# Nanobody design against a DUF4240 domain-containing protein

Target sequence: MKNYYFFLSFFLILSAAGFSQNKTTNTDELVTSTDSIVDAPKINLDSIQFKASSEMLDEEKYWAIIEKSIKETTNQEDQEIFLVSEIEHLSPKEMIGFRLRTDKLLFDSYTSNLWCANYVISNGASEDGFDYFRCWLISRGKEAFYKTQETPDYLVNLVGNEPEVHDFEGFWYVGMNAFKNMTHKDAEAYIDYENFKTNDENYPILEFNWNVDEPKTMEVICPVLFKKFWKK

Starting nanobody, numbered sequentially rather than by an antibody scheme: QVQLVESGGGLVQAGGSLRLSCAASGSISRYQAVGWYRQAPGKQRELVAAIFKGGGTTYADSVKGRFTLSRDNAKNTVYLQMNSLKPEDTAVYYCNVRKFRQYWGQGTQVTVSS

Here is the predicted structure of the unmutated complex.
């Protein structure tokens, strides 16, 4: 077990993250409607097959849900609502699995190159903003996620022409919200963190191969994005 | 990144009590889970207790009824009240907060003598 402190925590949410927009991330208030709660039978978790799970949702199934949400909606607010509703059709174990797959993809995309790309398209980024950006990237589907990892300039196909923050914090909660709606229990109590591989260690300490004071180092990583978006 | 500083550990006789505190350098109310883990020599680190953002709690079976987890969001502090301590509670206790990633304190030693 690596035990470490980072000094990077003072990169708490700056203007790029848009914390002031506070999308209804306090989802508890949104899910208290009795009409939605009574549509399905409650599951007795004491009588079911798991106390806690470390099993990610099957990746093809995960992406199929994401792709359907993209096809069926036109904005993030509607996509978030659609995802919760779609995930509610899964078993409680699979709802946990959705959250765990999301965490795996967030872990895998925590890289210096992607950080740089986000920094360039947003004209700055914070650690929280980078978390929210990676949620957004996953919400754009399998191809967008993996091609951007491979080639950060792929983002040029996903964003507009002006520097802009791309974040979707609400995406991270959709599986947990579905779980709460269907079981009235907190999903966190049913995650087996001891055996979930991406949770076995803190996120890596990134050694950045780029520096804002040396803009050429950023251009090497994502030349198309840099030319289009970086004005500093 | 939040920094976590534990305090309140020490040596105590079996049957005694200790209160651990974890002071955070920033808001703890934004984390999905906050709580405590412990690691005895030669053992894996194990969850002791956690409070979730939605208000739910979990406790390890070995500490239920003896330990009480609480938090004070205004002070950014998490507490672990440990009563009826047993020698098997001897461990380094770590404060933990979790959202997209985890953050750990440096740990505080609790030693329960028989």
């Amino acid at each position: 077990m690596k035990n470490y402190y980072f000094f990077l925590s003072f990169f708490l949410i700056l203007s790029a993250a848009g914390f002031s927009q506070n999308k209804t991330t306090n989802t508890d208030e949104l899910v208290t409607s009795t009409d939605s709660i009574v549509d399905a039978p409650k599951i007795n978790l004491d009588s079911i097959q798991f106390k806690a799970s470390s099993e990610m949702l099957d990746e093809e199934k995960y992406w199929a849900i994401i792709e359907k949400s993209i096809k069926e909606t036109t904005n993030q607010e509607d996509q978030e609502i659609f995802l919760v509703s779609e995930i509610e059709h899964l078993s409680p174990k699979e709802m946990i699995g959705f959250r765990l797959r999301t965490d795996k993809l967030l872990f895998d995309s925590y890289t210096s190159n992607l950080w740089c790309a986000n920094y360039v398209i947003s004209n700055g980024a914070s650690e929280d903003g980078f978390d929210y950006f990676r949620c957004w990237l996953i919400s754009r589907g399998k191809e967008a996620f993996y091609k951007t990892q491979e080639t950060p300039d792929y983002l040029v196909n996903l964003v507009g022409n002006e520097p802009e923050v791309h974040d979707f914090e609400g995406f991270w909660y959709v599986g947990m919200n579905a779980f709460k709606n269907m079981t009235h229990k907190d999903a966190e109590a049913y995650i087996d963190y001891e055996n979930f591989k991406t949770n076995d260690e803190n996120y890596p300490i990134l050694e950045f191969n780029w520096n804002v004071d040396e803009p050429k180092t950023m251009e090497v990583i994502c030349p198309v994005l840099f030319k289009k978006f970086w004005k500093k | 990144q939040v920094q976590l500083v534990e305090s309140g550990g020490g040596l105590v006789q079996a049957g005694g009590s200790l209160r651990l505190s974890c002071a955070a350098s920033g808001s703890i109310s934004r984390y999905q889970a906050v709580g405590w883990y412990r690691q005895a020599p030669g053992k894996q680190r194990e969850l002791v207790a956690a409070i979730f953002k939605g208000g739910g709690t979990t406790y390890a079976d070995s500490v239920k009824g003896r330990f009480t987890l609480s938090r004070d969001n205004a002070k950014n502090t998490v507490y672990l009240q440990m009563n009826s301590l047993k020698p098997e509670d001897t461990a380094v206790y770590y404060c933990n907060v979790r959202k997209f990633r985890q953050y750990w304190g440096q740990g505080t030693q609790v030693t329960v003598s028989s």

Every structure and every verdict on binding here comes from computation, and none from experiment.

## Round 1: R101E

Predicted affinity for the target after R101E: sharply reduced. In the parent, here the starting nanobody, R101 of CDR3 forms salt bridges with target E127 and D131 and rests against target Y203. The mutant cannot be placed on the target reliably. Charge reversal probably turns attraction to the two carboxylates into repulsion, outweighing any benefit from the target's nearby R134.

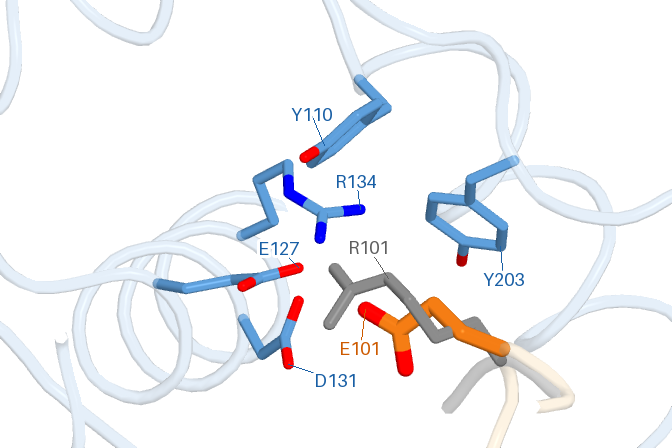
R101E laid onto the parent's pose, with the old side chain in gray, the new one in orange and target residues, including E127, D131 and R134, in blue. In every panel, a dashed line is a polar contact in that particular model; a bond that most other predictions lack is treated as absent in the text.

## Round 2: F100I

Relative to the parent, F100I is predicted to favor complex formation. The CDR3 phenylalanine lies against target L106, D131, Y132, C135 and W172, and isoleucine keeps all of these but C135. The pose adjusts: binder K99 gains a hydrogen bond to target Y132, and binder R101 adds contact with target Y110 and a salt bridge to D128, while binder Q32 leaves target M176.

The smaller side chain may suit this largely hydrophobic patch while letting its neighbors settle more favorably. The mutant becomes the parent.

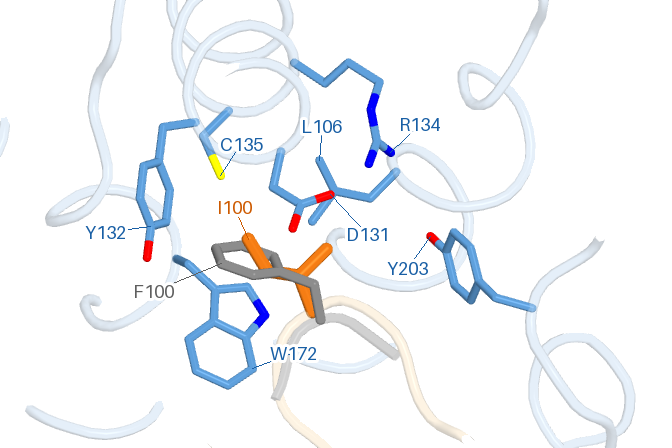
F100I among target L106, D131, Y132, C135 and W172.

## Round 3: I100P

With I100P present, the binder's hold on the target is expected to loosen greatly. The binder adopts a different pose, in which proline meets target W172 and Y173 but has none of isoleucine's contacts with L106, D131 and Y132. Proline restricts the backbone and lacks an amide hydrogen, so it may be incompatible with the CDR3 shape that reaches this patch.

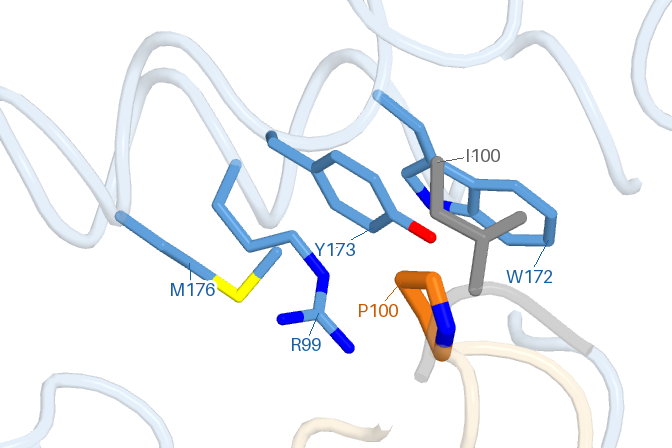
I100P near target W172, Y173 and M176, with the parent laid onto the new pose.

## Round 4: Q102E

Computed affinity after Q102E: essentially unchanged. The parent's Q102, in CDR3, lies against target N199 and hydrogen-bonds to its backbone, while its own backbone pairs with that of target Y203. Glutamate only grazes target N199 and E201.

In the shifted pose, however, binder Q32 regains target M176 and the backbone of binder G56 bonds to target D186. These gains may offset the local losses. The mutation is not carried forward.

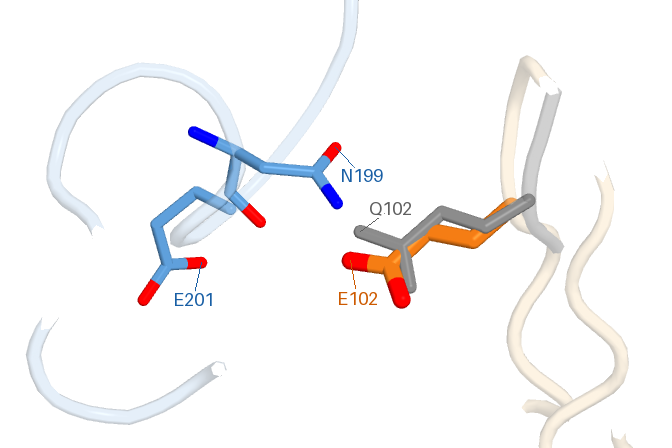
Q102E beside target N199 and E201, with the parent laid onto the new pose.

## Round 5: I100E+Y103D

Compared with the parent, I100E+Y103D seems to strongly disfavor the modelled complex. In the parent's CDR3, I100 occupies the patch around target L106 and W172, and Y103 leans on target Y203. No dependable pose emerges for the mutant. Both mutations replace packing surface with negative charge in a loop that faces several acidic residues, a plausible cause, though their separate effects are unknown.

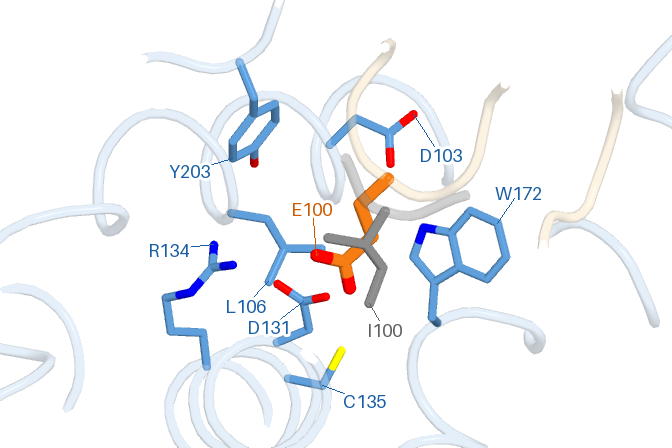
I100E laid onto the parent's pose, near target L106, D131, C135 and W172.

## Round 6: R101S+Y103H

Once R101S+Y103H is introduced, the predicted grip on the target loosens severely. The parent's R101 pairs with target E127, D128 and D131, and both mutated positions contact target Y203. The mutant's placement is too uncertain to read contacts from. A short, neutral serine cannot replace those salt bridges, which may explain the loss, but the histidine could also contribute.

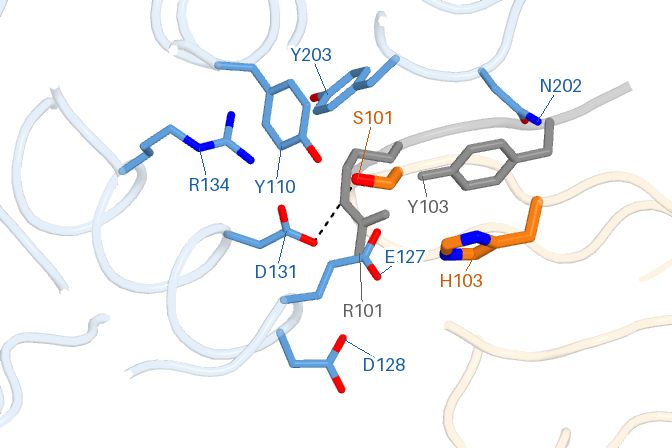
R101S+Y103H with target Y110, E127, D128, D131 and Y203.

## Round 7: R98L

Modelled affinity after R98L: reduced. This CDR3 position trades arginine's contact with target Y193 for leucine's with target W172, and the binder shifts. Binder K99 loses target W172 and swaps its salt bridge from E169 to D128, while binder I100 comes away from target L106. The new hydrophobic contact apparently does not repay the disturbance to the rest of the loop.

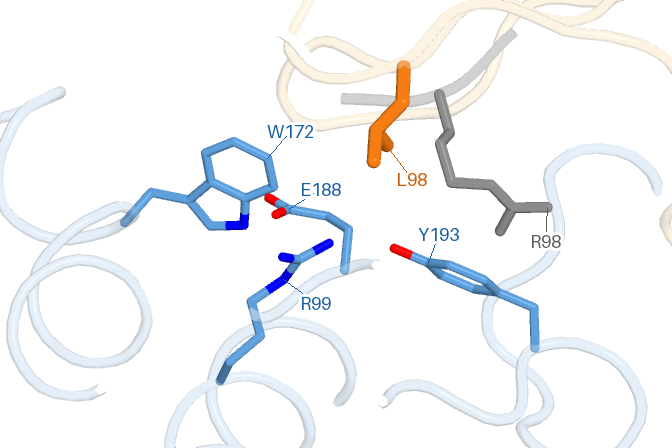
R98L with target W172, E188 and Y193.

## Round 8: I100V

Against the parent, I100V is computed to disfavor complex formation. Valine keeps isoleucine's contacts with target L106, D131 and W172 but loses Y132, and the pose moves enough for binder Q32 to touch target M176. Both side chains are β-branched and hydrophobic, so the likely difference is reach: with one carbon fewer, valine fills the patch less completely.

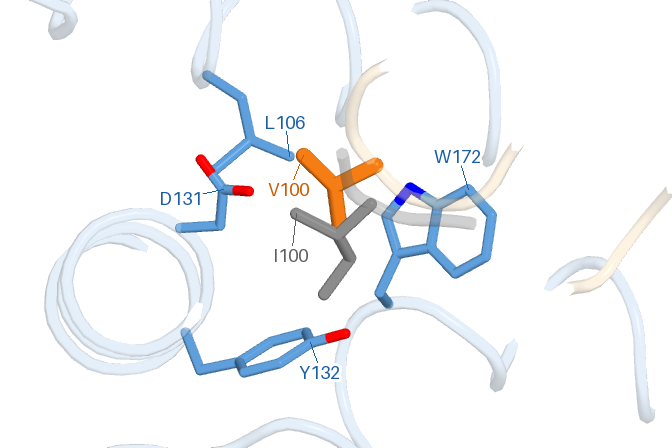
I100V among target L106, D131, Y132 and W172, with the parent laid onto the new pose.

## Round 9: Q32T+I100Y

With Q32T+I100Y in place, the binder's hold is predicted to weaken drastically. The parent's Q32, in CDR1, sits against target W172 and E188, and its I100 also touches W172. The mutant has no trustworthy pose. Tyrosine may be too bulky or polar for a site where isoleucine already outperforms phenylalanine, and threonine has less reach than glutamine, but the round cannot separate the two effects.

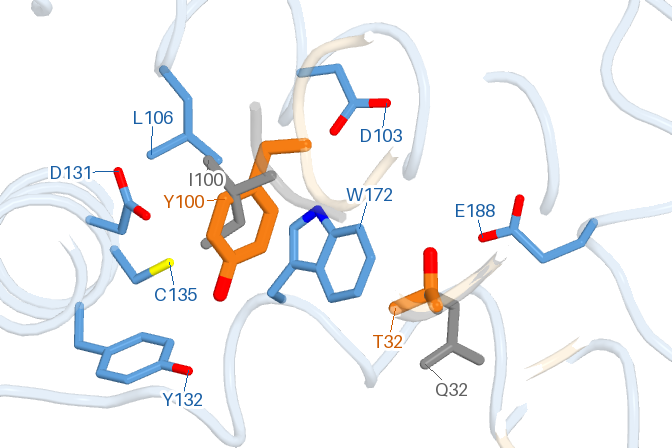
Q32T+I100Y laid onto the parent's pose, near target L106, Y132, W172 and E188.

## Round 10: G54S

Predicted affinity after G54S: improved. Glycine at this CDR2 position makes no lasting contact, whereas serine hydrogen-bonds to target D186. The pose also shifts, and R45 in the binder's framework gains a salt bridge to target E194.

A small hydroxyl group is a natural partner for a carboxylate and needs little room, so the gain plausibly comes from this bond together with the new ion pair. G54S joins F100I in the parent.

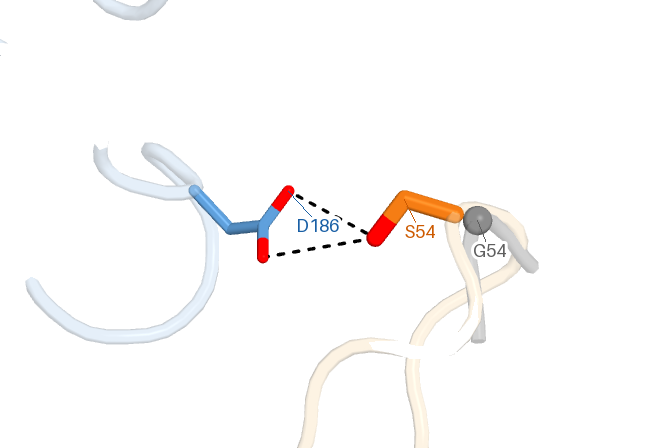
G54S beside target D186.

## Round 11: R98K+R101K

Relative to the updated parent, R98K+R101K appears to disfavor the predicted complex. Binder K98 still touches target Y193. Binder K101 keeps salt bridges to target E127 and D131 but loses the one to D128, along with the Y110 contact. As the pose shifts, binder R30 also loses target D128, and binder W104 loses target E201 and N202.

Charge alone thus seems insufficient. Arginine's broad guanidinium group can engage more partners than lysine's amine, although the loss cannot be assigned to either mutation alone.

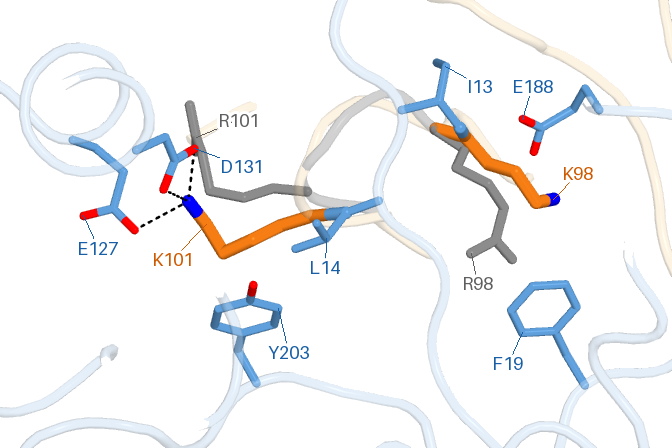
R98K+R101K with target E127, D131, E188 and Y203, with the parent laid onto the new pose.

## Round 12: F52I+R98K

When the binder carries F52I+R98K, its hold is expected to loosen. F52 in CDR2 covers target D186, E188 and A189, and isoleucine no longer reaches A189. Binder K98 again keeps target Y193, while contact with target E188 passes from binder Q32 to A33. The flat ring may cover this surface better, but R98K is shared with the previous round and could also be responsible.

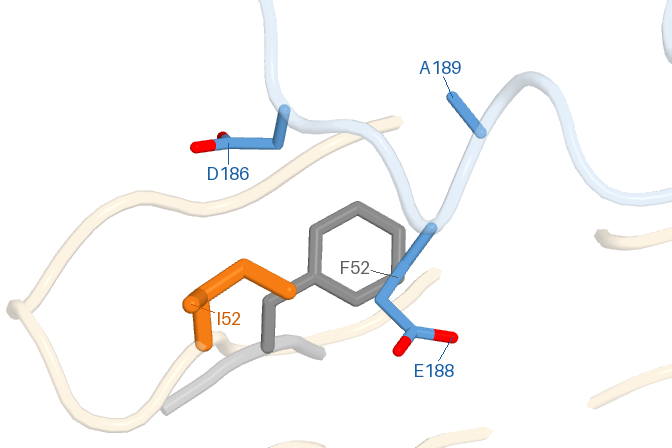
F52I against target D186, E188 and A189.

## Round 13: R101S

Computed affinity after R101S alone: greatly reduced. Serine retains only the contact with target Y203, giving up Y110 and the salt bridges to E127, D128 and D131. Elsewhere, binder R45 loses target E194, and binder R98 comes close to the like-charged target R99.

This shows that R101S can cause a large drop without the Y103H of round 6. Together with round 1, it suggests that the acidic cluster needs a long, positively charged partner.

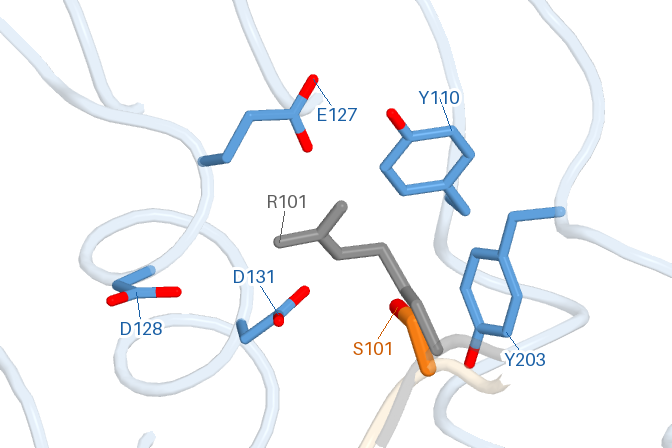
R101S with target Y110, E127, D128, D131 and Y203.

## Round 14: T58N+K99H

Set beside the parent, T58N+K99H is predicted to favor complex formation. In CDR2, threonine only brushes target A189, whereas asparagine settles against it. In CDR3, histidine gives up lysine's salt bridge to target E169, keeps the Y132 hydrogen bond and the W172 contact, and adds a hydrogen bond to Y173.

A compact ring with two hydrogen-bonding nitrogens may suit these aromatic surroundings better than a flexible lysine, but either mutation could account for the gain. Both pass into the parent.

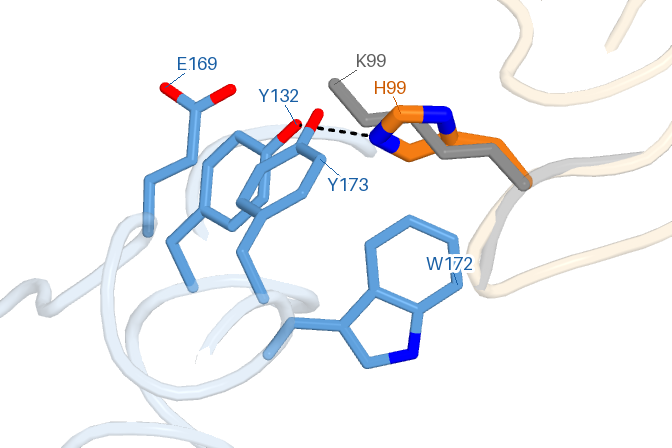
K99H among target Y132, E169, W172 and Y173.

## Round 15: Q32V

With Q32V present, the modelled hold on the target stays about the same. Valine keeps glutamine's contacts with target W172 and E188 but loses M176. Binder R98 gains a salt bridge to target E188 and a hydrogen bond to Y193, and binder R30 replaces H99 in bonding to target Y132. Meanwhile, binder R45 and R101 lose target E194 and Y110, respectively. The changes appear to cancel, and the parent keeps Q32.

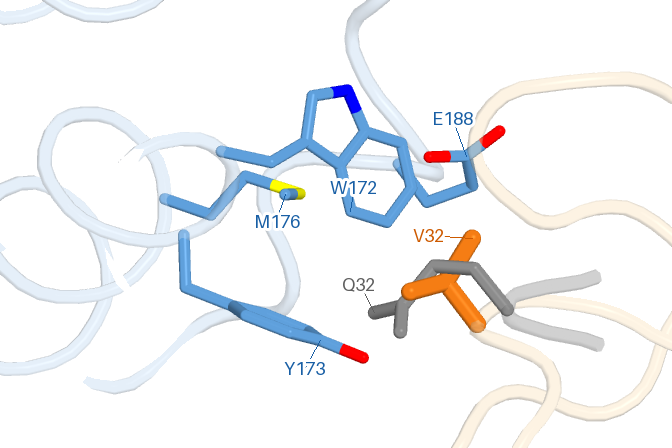
Q32V near target W172, Y173, M176 and E188.

## Round 16: G56S+T57I

Expected affinity after G56S+T57I: reduced. In CDR2, serine turns glycine's glancing contact with target D186 into a hydrogen bond, and binder K53 gains another with target Y173. Binder position 57 makes no persistent contact as either threonine or isoleucine. The contacts do not explain the decline, and they show that added hydrogen bonds need not improve a design.

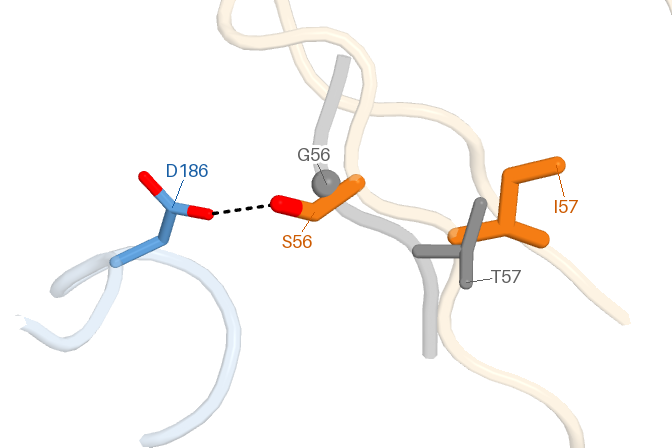
G56S+T57I with target D186.

## Round 17: T57I

Relative to the parent, T57I alone is computed to disfavor complex formation. Neither side chain engages the target consistently, yet binder H99 loses its hydrogen bond to target Y132, and binder W104 no longer rests on target N202. The effect is presumably indirect, perhaps through the conformation of CDR2. T57I could therefore account for the decline in round 16, while G56S alone remains untested. The parent keeps T57.

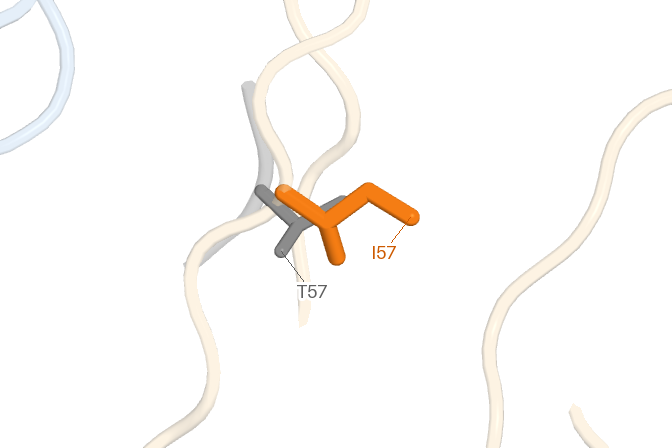
T57I, with no target residue close enough to be drawn.

## The final design

The best design is the parent from round 14, F100I+G54S+T58N+K99H. It is predicted to bind far better than the starting nanobody, and its interface is modelled with confidence.

Final sequence: QVQLVESGGGLVQAGGSLRLSCAASGSISRYQAVGWYRQAPGKQRELVAAIFKSGGTNYADSVKGRFTLSRDNAKNTVYLQMNSLKPEDTAVYYCNVRHIRQYWGQGTQVTVSS

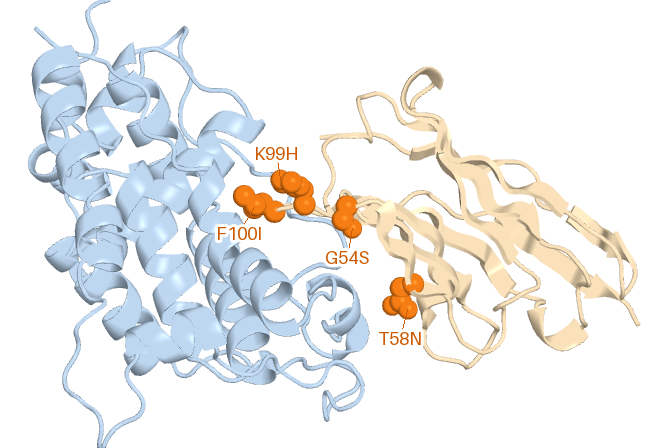
The final complex, with the target in pale blue, the binder in pale orange and the side chains that differ from the start as orange spheres.

## What this target wants from a binder

The predictions favor an interface centered on CDR3. Arginine at binder position 101 meets the target's acidic E127, D128 and D131. Position 100 does best with a medium-sized hydrophobic side chain against target L106, Y132 and W172, where isoleucine beats phenylalanine, valine and proline. Around this pair, binder R98 contacts target Y193, binder Y103 contacts target Y203, and binder H99 hydrogen-bonds to target Y132 and Y173.

In CDR2, the predictions favor a small hydrogen-bond donor at position 54, facing target D186. The best design also has the F52 ring and N58 against target A189, although N58 and H99 are supported only as a pair. Binder positions 32 and 102 are more forgiving, accepting valine and glutamate, respectively, with little predicted change.

The predictions argue most strongly against removing or reversing the charge at binder position 101 and against proline at 100. Acidic residues at both 100 and 103 fare very poorly too, as does Q32T+I100Y. Less severe losses follow R98L, both combinations containing R98K, and T57I, even though position 57 has no stable contact with the target.